Editing a minibinder against 3-dehydroquinate dehydratase

The target is 3-dehydroquinate dehydratase from Thermodesulfovibrio yellowstonii: MLLQNIPAIAVVLKDKDVLSIPKEELKGADLIELRVDMFEKTENISDIFETAKRKYNLPLLCTIRLPEEGGKREIKNRVEIYQAVIPFCNFFDIEIFSNEAPFLRQLSIKNNITLIGSYHNFINTPSMEQLEEVFDRGKTMGMDIIKIATMVNEKKDIETLLYFTLRHKLDRIIVLGMGQKGIPSRIINPVFGSMITYASLNEISAPGQIHLKDMVHIFKVMGLRG

The starting design is a 70-residue minibinder: MKRYAVDRELLYSGGFPVPASEDGKENGYAYYFKIKKRLELVDMDDRKWYKLEKDEEDEDFVYFLGEEIK

Predicted starting complex, target first:
Amino acid sequence: MLLQNIPAIAVVLKDKDVLSIPKEELKGADLIELRVDMFEKTENISDIFETAKRKYNLPLLCTIRLPEEGGKREIKNRVEIYQAVIPFCNFFDIEIFSNEAPFLRQLSIKNNITLIGSYHNFINTPSMEQLEEVFDRGKTMGMDIIKIATMVNEKKDIETLLYFTLRHKLDRIIVLGMGQKGIPSRIINPVFGSMITYASLNEISAPGQIHLKDMVHIFKVMGLRG
Amino acid sequence: MKRYAVDRELLYSGGFPVPASEDGKENGYAYYFKIKKRLELVDMDDRKWYKLEKDEEDEDFVYFLGEEIK
Repeated sequence: MLLQNIPAIAVVLKDKDVLSIPKEELKGADLIELRVDMFEKTENISDIFETAKRKYNLPLLCTIRLPEEGGKREIKNRVEIYQAVIPFCNFFDIEIFSNEAPFLRQLSIKNNITLIGSYHNFINTPSMEQLEEVFDRGKTMGMDIIKIATMVNEKKDIETLLYFTLRHKLDRIIVLGMGQKGIPSRIINPVFGSMITYASLNEISAPGQIHLKDMVHIFKVMGLRG
Repeated sequence: MKRYAVDRELLYSGGFPVPASEDGKENGYAYYFKIKKRLELVDMDDRKWYKLEKDEEDEDFVYFLGEEIK
């Protein structure tokens, strides 16, 4: 299933959200990211994905975020879980520097899953040279889309992320600044080549995330939505 | 220390990633990372990354010693 809009709005859900949130609340979302590291229960993961596919009829992105890149908890056997949810997913996210990345690349090719290779820096925004090194690694490993999410501590960080986005506008990239000061990048970078922006629904406490309704409205104002 | 053999023709043609063998068993892939200018291998049996240093070369293969990264 292809994304109907690019730049796309991904709404982030966990297992209890799938069980409680009606389809109408996802109006304007282009895909659903299921953050398995945030699931309350791990024994019914495939059932949650099947339910989400049936209930929402949107592309699904499976993310089992590593703790060292911002995940809520360690999930052993991540590769096996990714494999189990293949029938329901269109996208996987795997950290570029993780030991599992090459395995997920093979798995994603075999099953026609679009693989997002991700990098998260919760401390700062690295230099342009360091961001290019991350991009080179992801591209060399065969990631379909390269995602860079870095903490914004000052205005210069937003400039760096925007310049990186512009330099790579012909590549398939996702580039965003985390934190309260990073909010402008979540709005502007999609205009200039960032393929997916992420939005929240029930948990407004996530730093720098914009609520789905607000993101859809902002995209309409900017001419990115009809 | 792990030792990997890579097909010489494939390596020098630049068609990365290239398959690599340990003790005659194909078990890895070598990648060339352009910005670091470094050859790295993922070993699919032990799920680890190795920095490669050229050891030997014959008419068919280039042999590398692998130093574990992290």

The site spans two mostly helical stretches of the target, Phe97 to Gln106 and Glu132 to Gly142, which together present nonpolar, polar and charged side chains. The starting design cannot be placed on the target with confidence. Each step edits the best design so far, called the incumbent, and is compared with it. All structures and outcomes are computed, and none is confirmed by experiment.

1. The prediction is that G15L+M44F leaves binding about unchanged. Both edits put larger hydrophobic side chains in binder loops, but the binder has no reliable placement before or after, so neither can be assigned a contact. The starting design remains the incumbent.

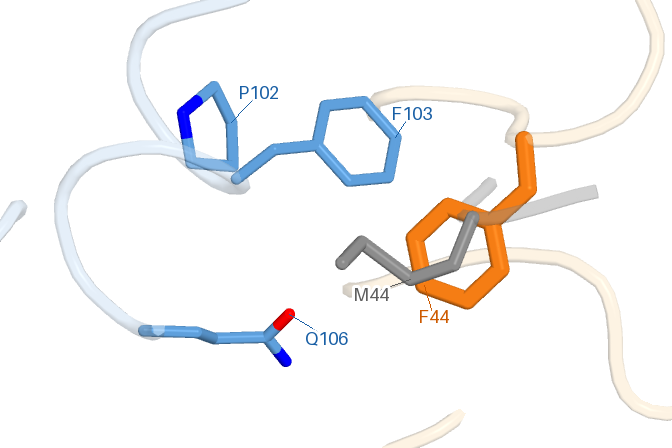
M44F beside target Pro102, Phe103 and Gln106, with the old side chain in gray, the new one in orange and target residues in blue. In every panel, a dashed line is a polar contact in that particular model; the text follows the consensus of the predictions, so the two can differ.

2. Y32S is predicted to be unfavorable for binding. It replaces an aromatic ring in the binder's third strand with a small polar group. Serine generally supports a strand less well than tyrosine, but with neither design confidently placed, no contact explains the loss. The edit is dropped.

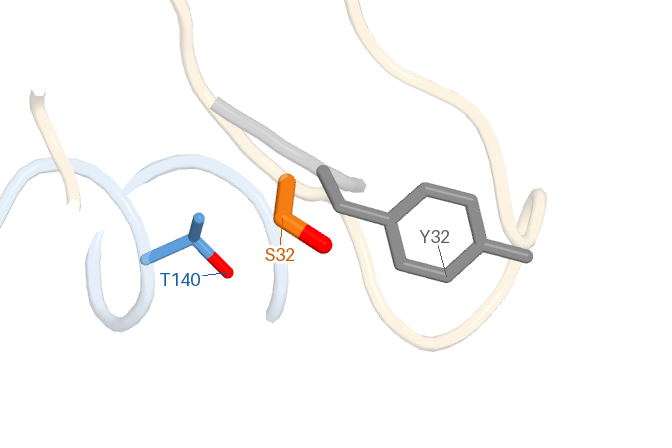
Y32S, shown with target Thr140.

3. F33E+V42W weakens predicted affinity for the target. The third strand trades a ring for a negative charge, and the fourth gains a very bulky side chain. The binder's position stays uncertain, and the two effects cannot be separated. Neither edit is kept.

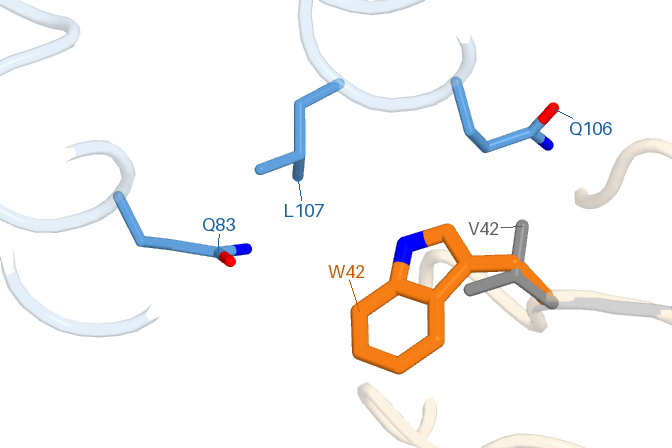
V42W with target Gln83, Gln106 and Leu107, the old binder overlaid on the new pose.

4. For Y29L+I35R, modelled binding is roughly steady. Leucine replaces a tyrosine in the third strand, and arginine brings a positive charge to the following loop. No dependable binding arrangement emerges, and the starting design stays.

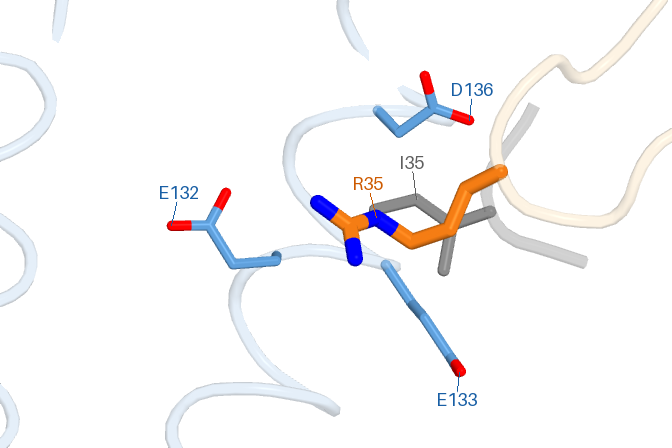
I35R, shown with target Glu132, Glu133 and Asp136.

5. If we introduce Y31I+I35Y, we can expect looser binding. The pair removes an aromatic ring from the third strand and adds one to the following loop. Again there are no trustworthy contacts to account for the result, and both edits are discarded.

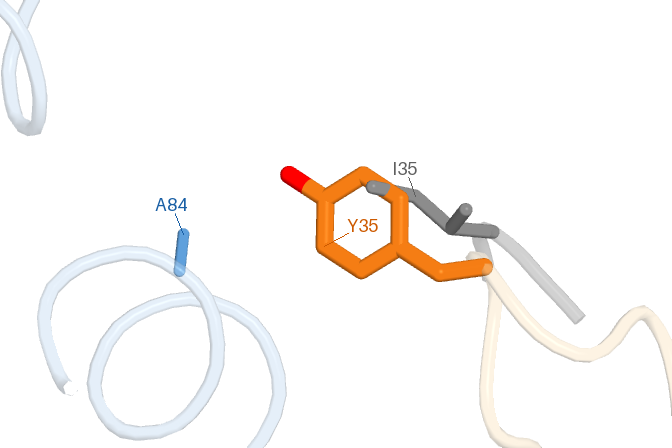
I35Y with target Ala84, the old binder overlaid on the new pose.

6. The prediction is that V42F+M44F strengthens binding. The binder now takes a definite position. Its Phe42, in the fourth strand, rests against target Asn99, Pro102 and Phe103, while its Phe44, in the adjoining loop, meets target Pro102, Phe103 and Gln106. Proline and phenylalanine offer nonpolar ring surfaces that aromatic side chains cover well, which probably explains the gain. M44F brings no clear benefit alongside G15L in step 1, so it may depend on Phe42. This design becomes the incumbent.

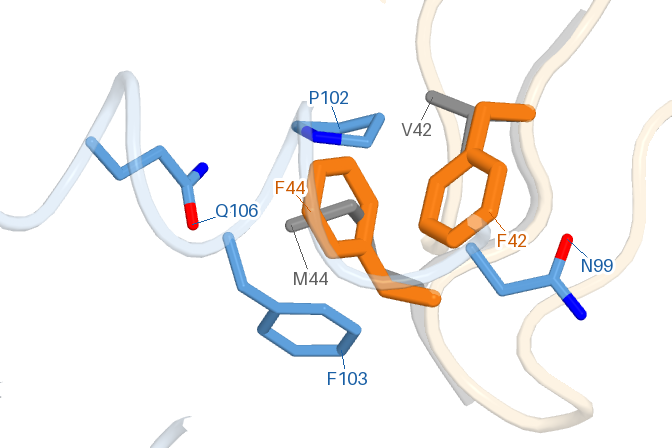
V42F+M44F, shown with target Asn99, Pro102, Phe103 and Gln106.

7. G15L is computed to be slightly favorable for binding. Neither glycine nor leucine at this loop position keeps a consistent contact with the target, so the interface does not explain the small gain. Leucine may restrict the loop's flexibility. The edit is carried forward.

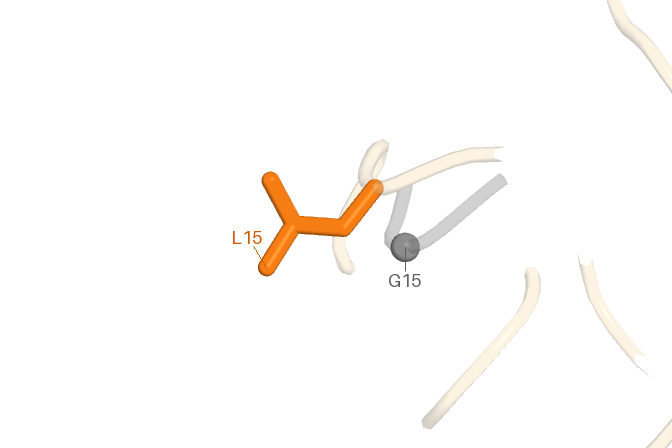
G15L, with no target residue close enough to be drawn.

8. R47L lowers predicted affinity. In the incumbent, Arg47 of the fifth strand lies against target Phe103 and makes a backbone hydrogen bond to target Asn99. With leucine, the binder's placement becomes uncertain. Leucine has the same backbone groups, so arginine's long, charged side chain probably matters, perhaps through its fit against the aromatic ring. Arg47 stays.

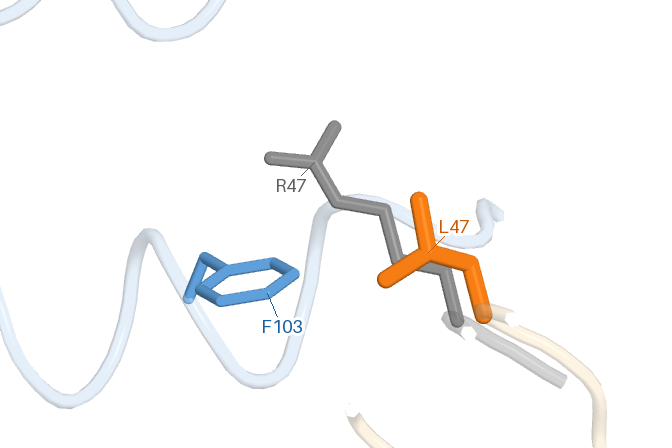
R47L, shown with target Phe103.

9. For G28A+F44M, computed binding is lower. Binder position 28, in the third strand, has no lasting target contact in either form. Met44 still meets target Phe103 but gives up Pro102 and Gln106. Elsewhere, binder Phe42 loses its contact with target Asn99, binder Arg47 loses its hydrogen bond to that residue, and binder Trp49 parts from target Pro102. This suggests that the Phe44 ring helps seat its neighbors, although the edit is not tested alone. The pair is rejected.

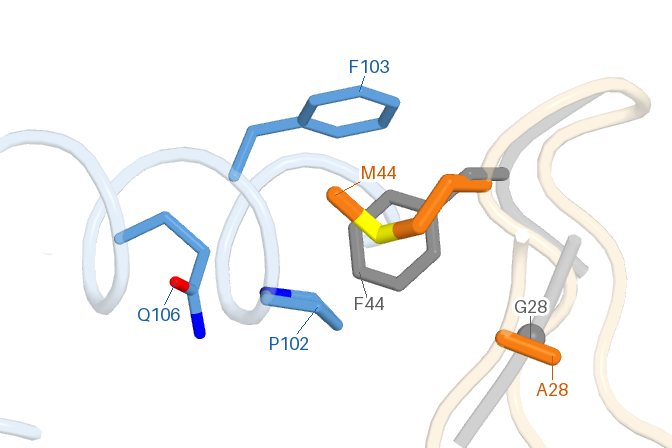
G28A+F44M, shown with target Pro102, Phe103 and Gln106.

10. If we introduce F42S, we can expect much looser binding. Serine is too small and polar to replace the ring against target Asn99, Pro102 and Phe103, and the binder no longer has a well-defined position. As a single edit, this is direct evidence that the modelled interface depends on Phe42, which is retained.

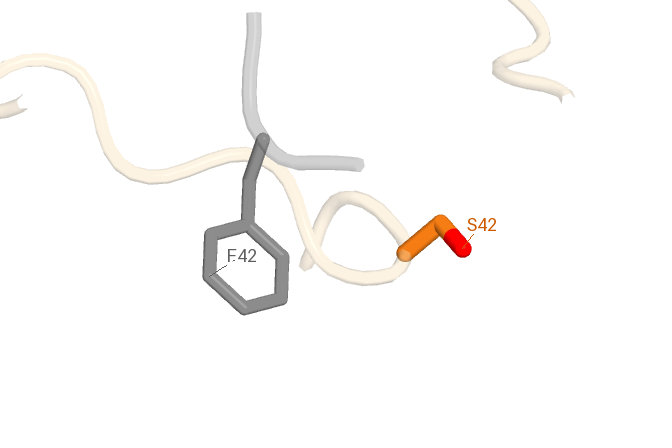
F42S, the old binder overlaid on the new pose, with no target residue close enough to be drawn.

11. The prediction is that I35R weakens binding. Binder Ile35 lies against target Glu132, Glu133 and Asp136 and makes a backbone hydrogen bond to Asp136. Arginine might seem a natural partner for these acids, yet it leaves the placement in doubt. The compact, branched isoleucine may fit their carbon atoms better and steady the loop. The same edit is part of a neutral pair in step 4, where there is no settled interface to lose. Ile35 stays.

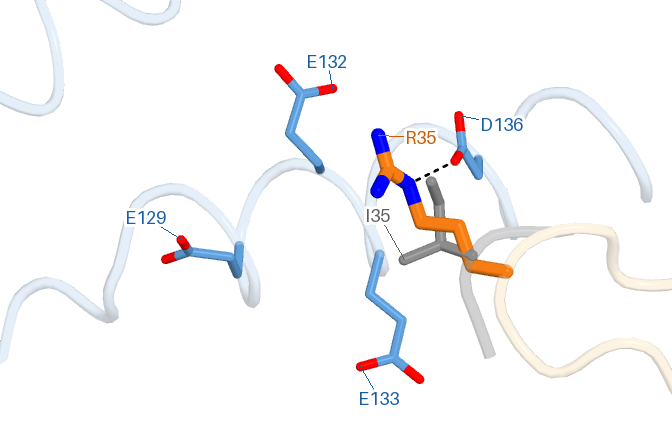
I35R, shown with target Glu129, Glu132, Glu133 and Asp136.

12. D23E+G28A is predicted to be favorable for binding. Neither loop position 23 nor strand position 28 of the binder engages the target consistently, before or after, so contacts leave the gain unexplained. An effect on the binder's own fold is possible. The presence of G28A here also makes F44M the likelier cause of the loss in step 9. Both edits join the incumbent.

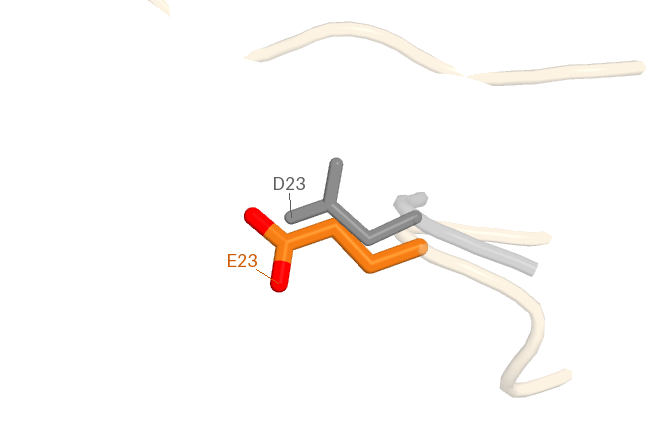
D23E, with no target residue close enough to be drawn.

13. F42V+F44M greatly weakens modelled affinity. Restoring the starting residues takes both rings away from target Pro102 and Phe103, and the binder can no longer be placed reliably. The edits accepted since step 6 apparently cannot substitute for this aromatic pair. The incumbent stands.

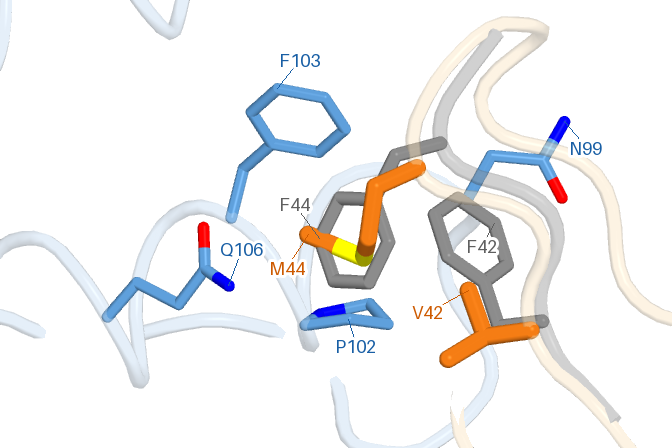
F42V+F44M, shown with target Asn99, Pro102, Phe103 and Gln106.

14. For F33D+K36S, predicted binding is far lower. Binder Phe33, in the third strand, sits against target Arg137, Thr140 and Met141, whereas binder Lys36, in a loop, has no regular partner. The variant has no settled position. Aspartate could in principle pair with Arg137, but it cannot cover methionine as a ring does, making F33D the likelier cause. Neither edit is kept.

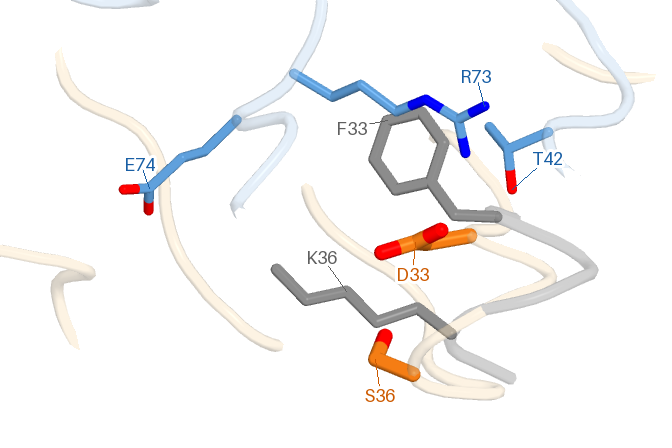
F33D+K36S with target Thr42, Arg73 and Glu74, the old binder overlaid on the new pose.

15. If we introduce E40D+F42Y, we can expect much looser binding. Binder Glu40, in the fourth strand, forms a salt bridge with target Arg137, which the shorter aspartate only grazes. Tyr42 keeps target Pro102 and makes a hydrogen bond to the backbone of target Asn99, but both it and binder Phe44 lose contact with target Phe103. The new bond seems a poor exchange for the lost salt bridge and ring packing, though the share of each edit is unknown. Both are discarded.

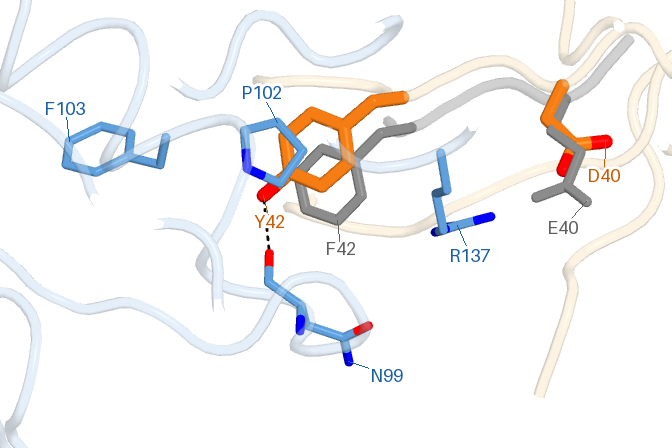
E40D+F42Y, shown with target Asn99, Pro102, Phe103 and Arg137.

16. The prediction is that F44N+W49L weakens binding sharply. In the incumbent, Phe44 covers target Pro102, Phe103 and Gln106, and Trp49 of the fifth strand spans target Pro102 and Met141, linking the two stretches of the site. With a polar asparagine and a smaller leucine, the placement becomes unreliable, plausibly because too much nonpolar surface is lost. The incumbent is unchanged.

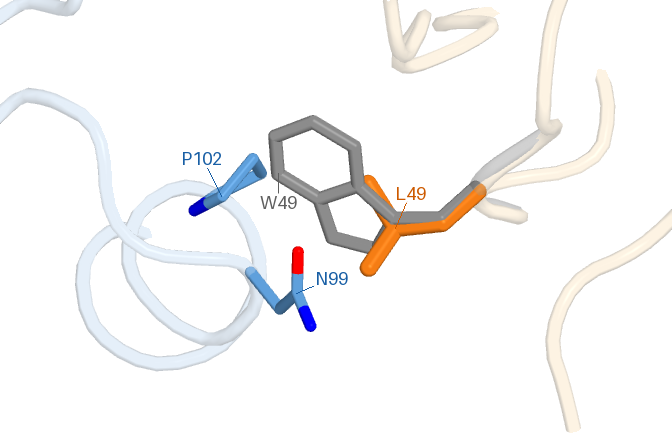
W49L with target Asn99 and Pro102, the old binder overlaid on the new pose.

17. R38E+Y63F is computed to be strongly favorable for binding. The edits reverse a charge in the fourth strand and remove a hydroxyl in the sixth, and neither position holds a target contact before or after. New contacts appear elsewhere: binder Gly14 makes a backbone hydrogen bond to target Thr140, and binder Pro17 settles against target Arg105 and Met141. The pair may act indirectly by helping this loop approach the target, but neither edit can be credited alone. Both are accepted.

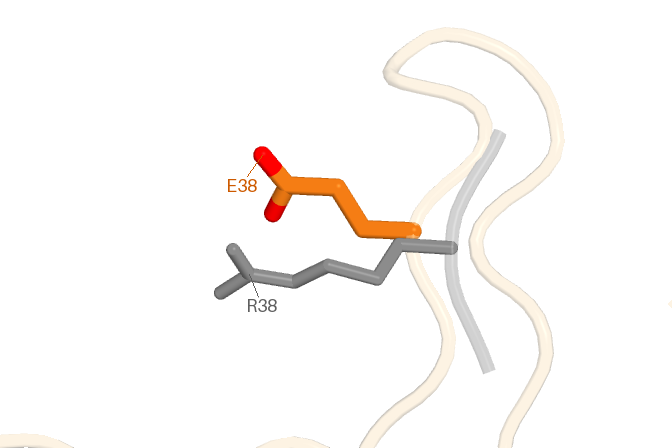
R38E, with no target residue close enough to be drawn.

The best design overall is that of step 17, which carries G15L+D23E+G28A+R38E+V42F+M44F+Y63F. It has a confidently modelled interface and is predicted to bind far better than the starting design.

Its sequence is: MKRYAVDRELLYSGLFPVPASEEGKENAYAYYFKIKKELELFDFDDRKWYKLEKDEEDEDFVFFLGEEIK

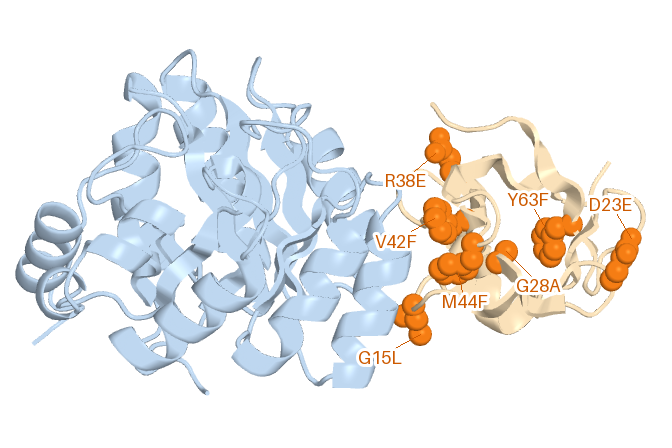
The whole final complex, with the target in pale blue, the binder in pale orange and side chains that differ from the start as orange spheres.

The predictions favor a binder that covers target Pro102 and Phe103 with aromatic rings. Phenylalanine suits binder positions 42 and 44, supported by arginine at 47 and by tryptophan at 49, which also reaches target Met141. Binder Tyr29 adds a hydrogen bond to target Gln106 at the edge of this patch.

Along the other stretch, the favored design lays Tyr31 and Phe33 over target Thr140 and Met141, and Ile35 against the acidic helix surface. Salt bridges join binder Glu40 to target Arg137 and binder Lys34 to target Asp136, while binder Lys36 touches target Glu133. The binder loop bearing Gly14 and Pro17 extends the interface, and edits at positions with no target contact can also improve predicted binding.

The predictions argue against serine at binder position 42, leucine at 47 and arginine at 35, despite the acids nearby. With less certainty, because the edits come in pairs, they also disfavor removing the rings at 33, 44 or 49, shortening the acid at 40, and adding a hydroxyl to the ring at 42.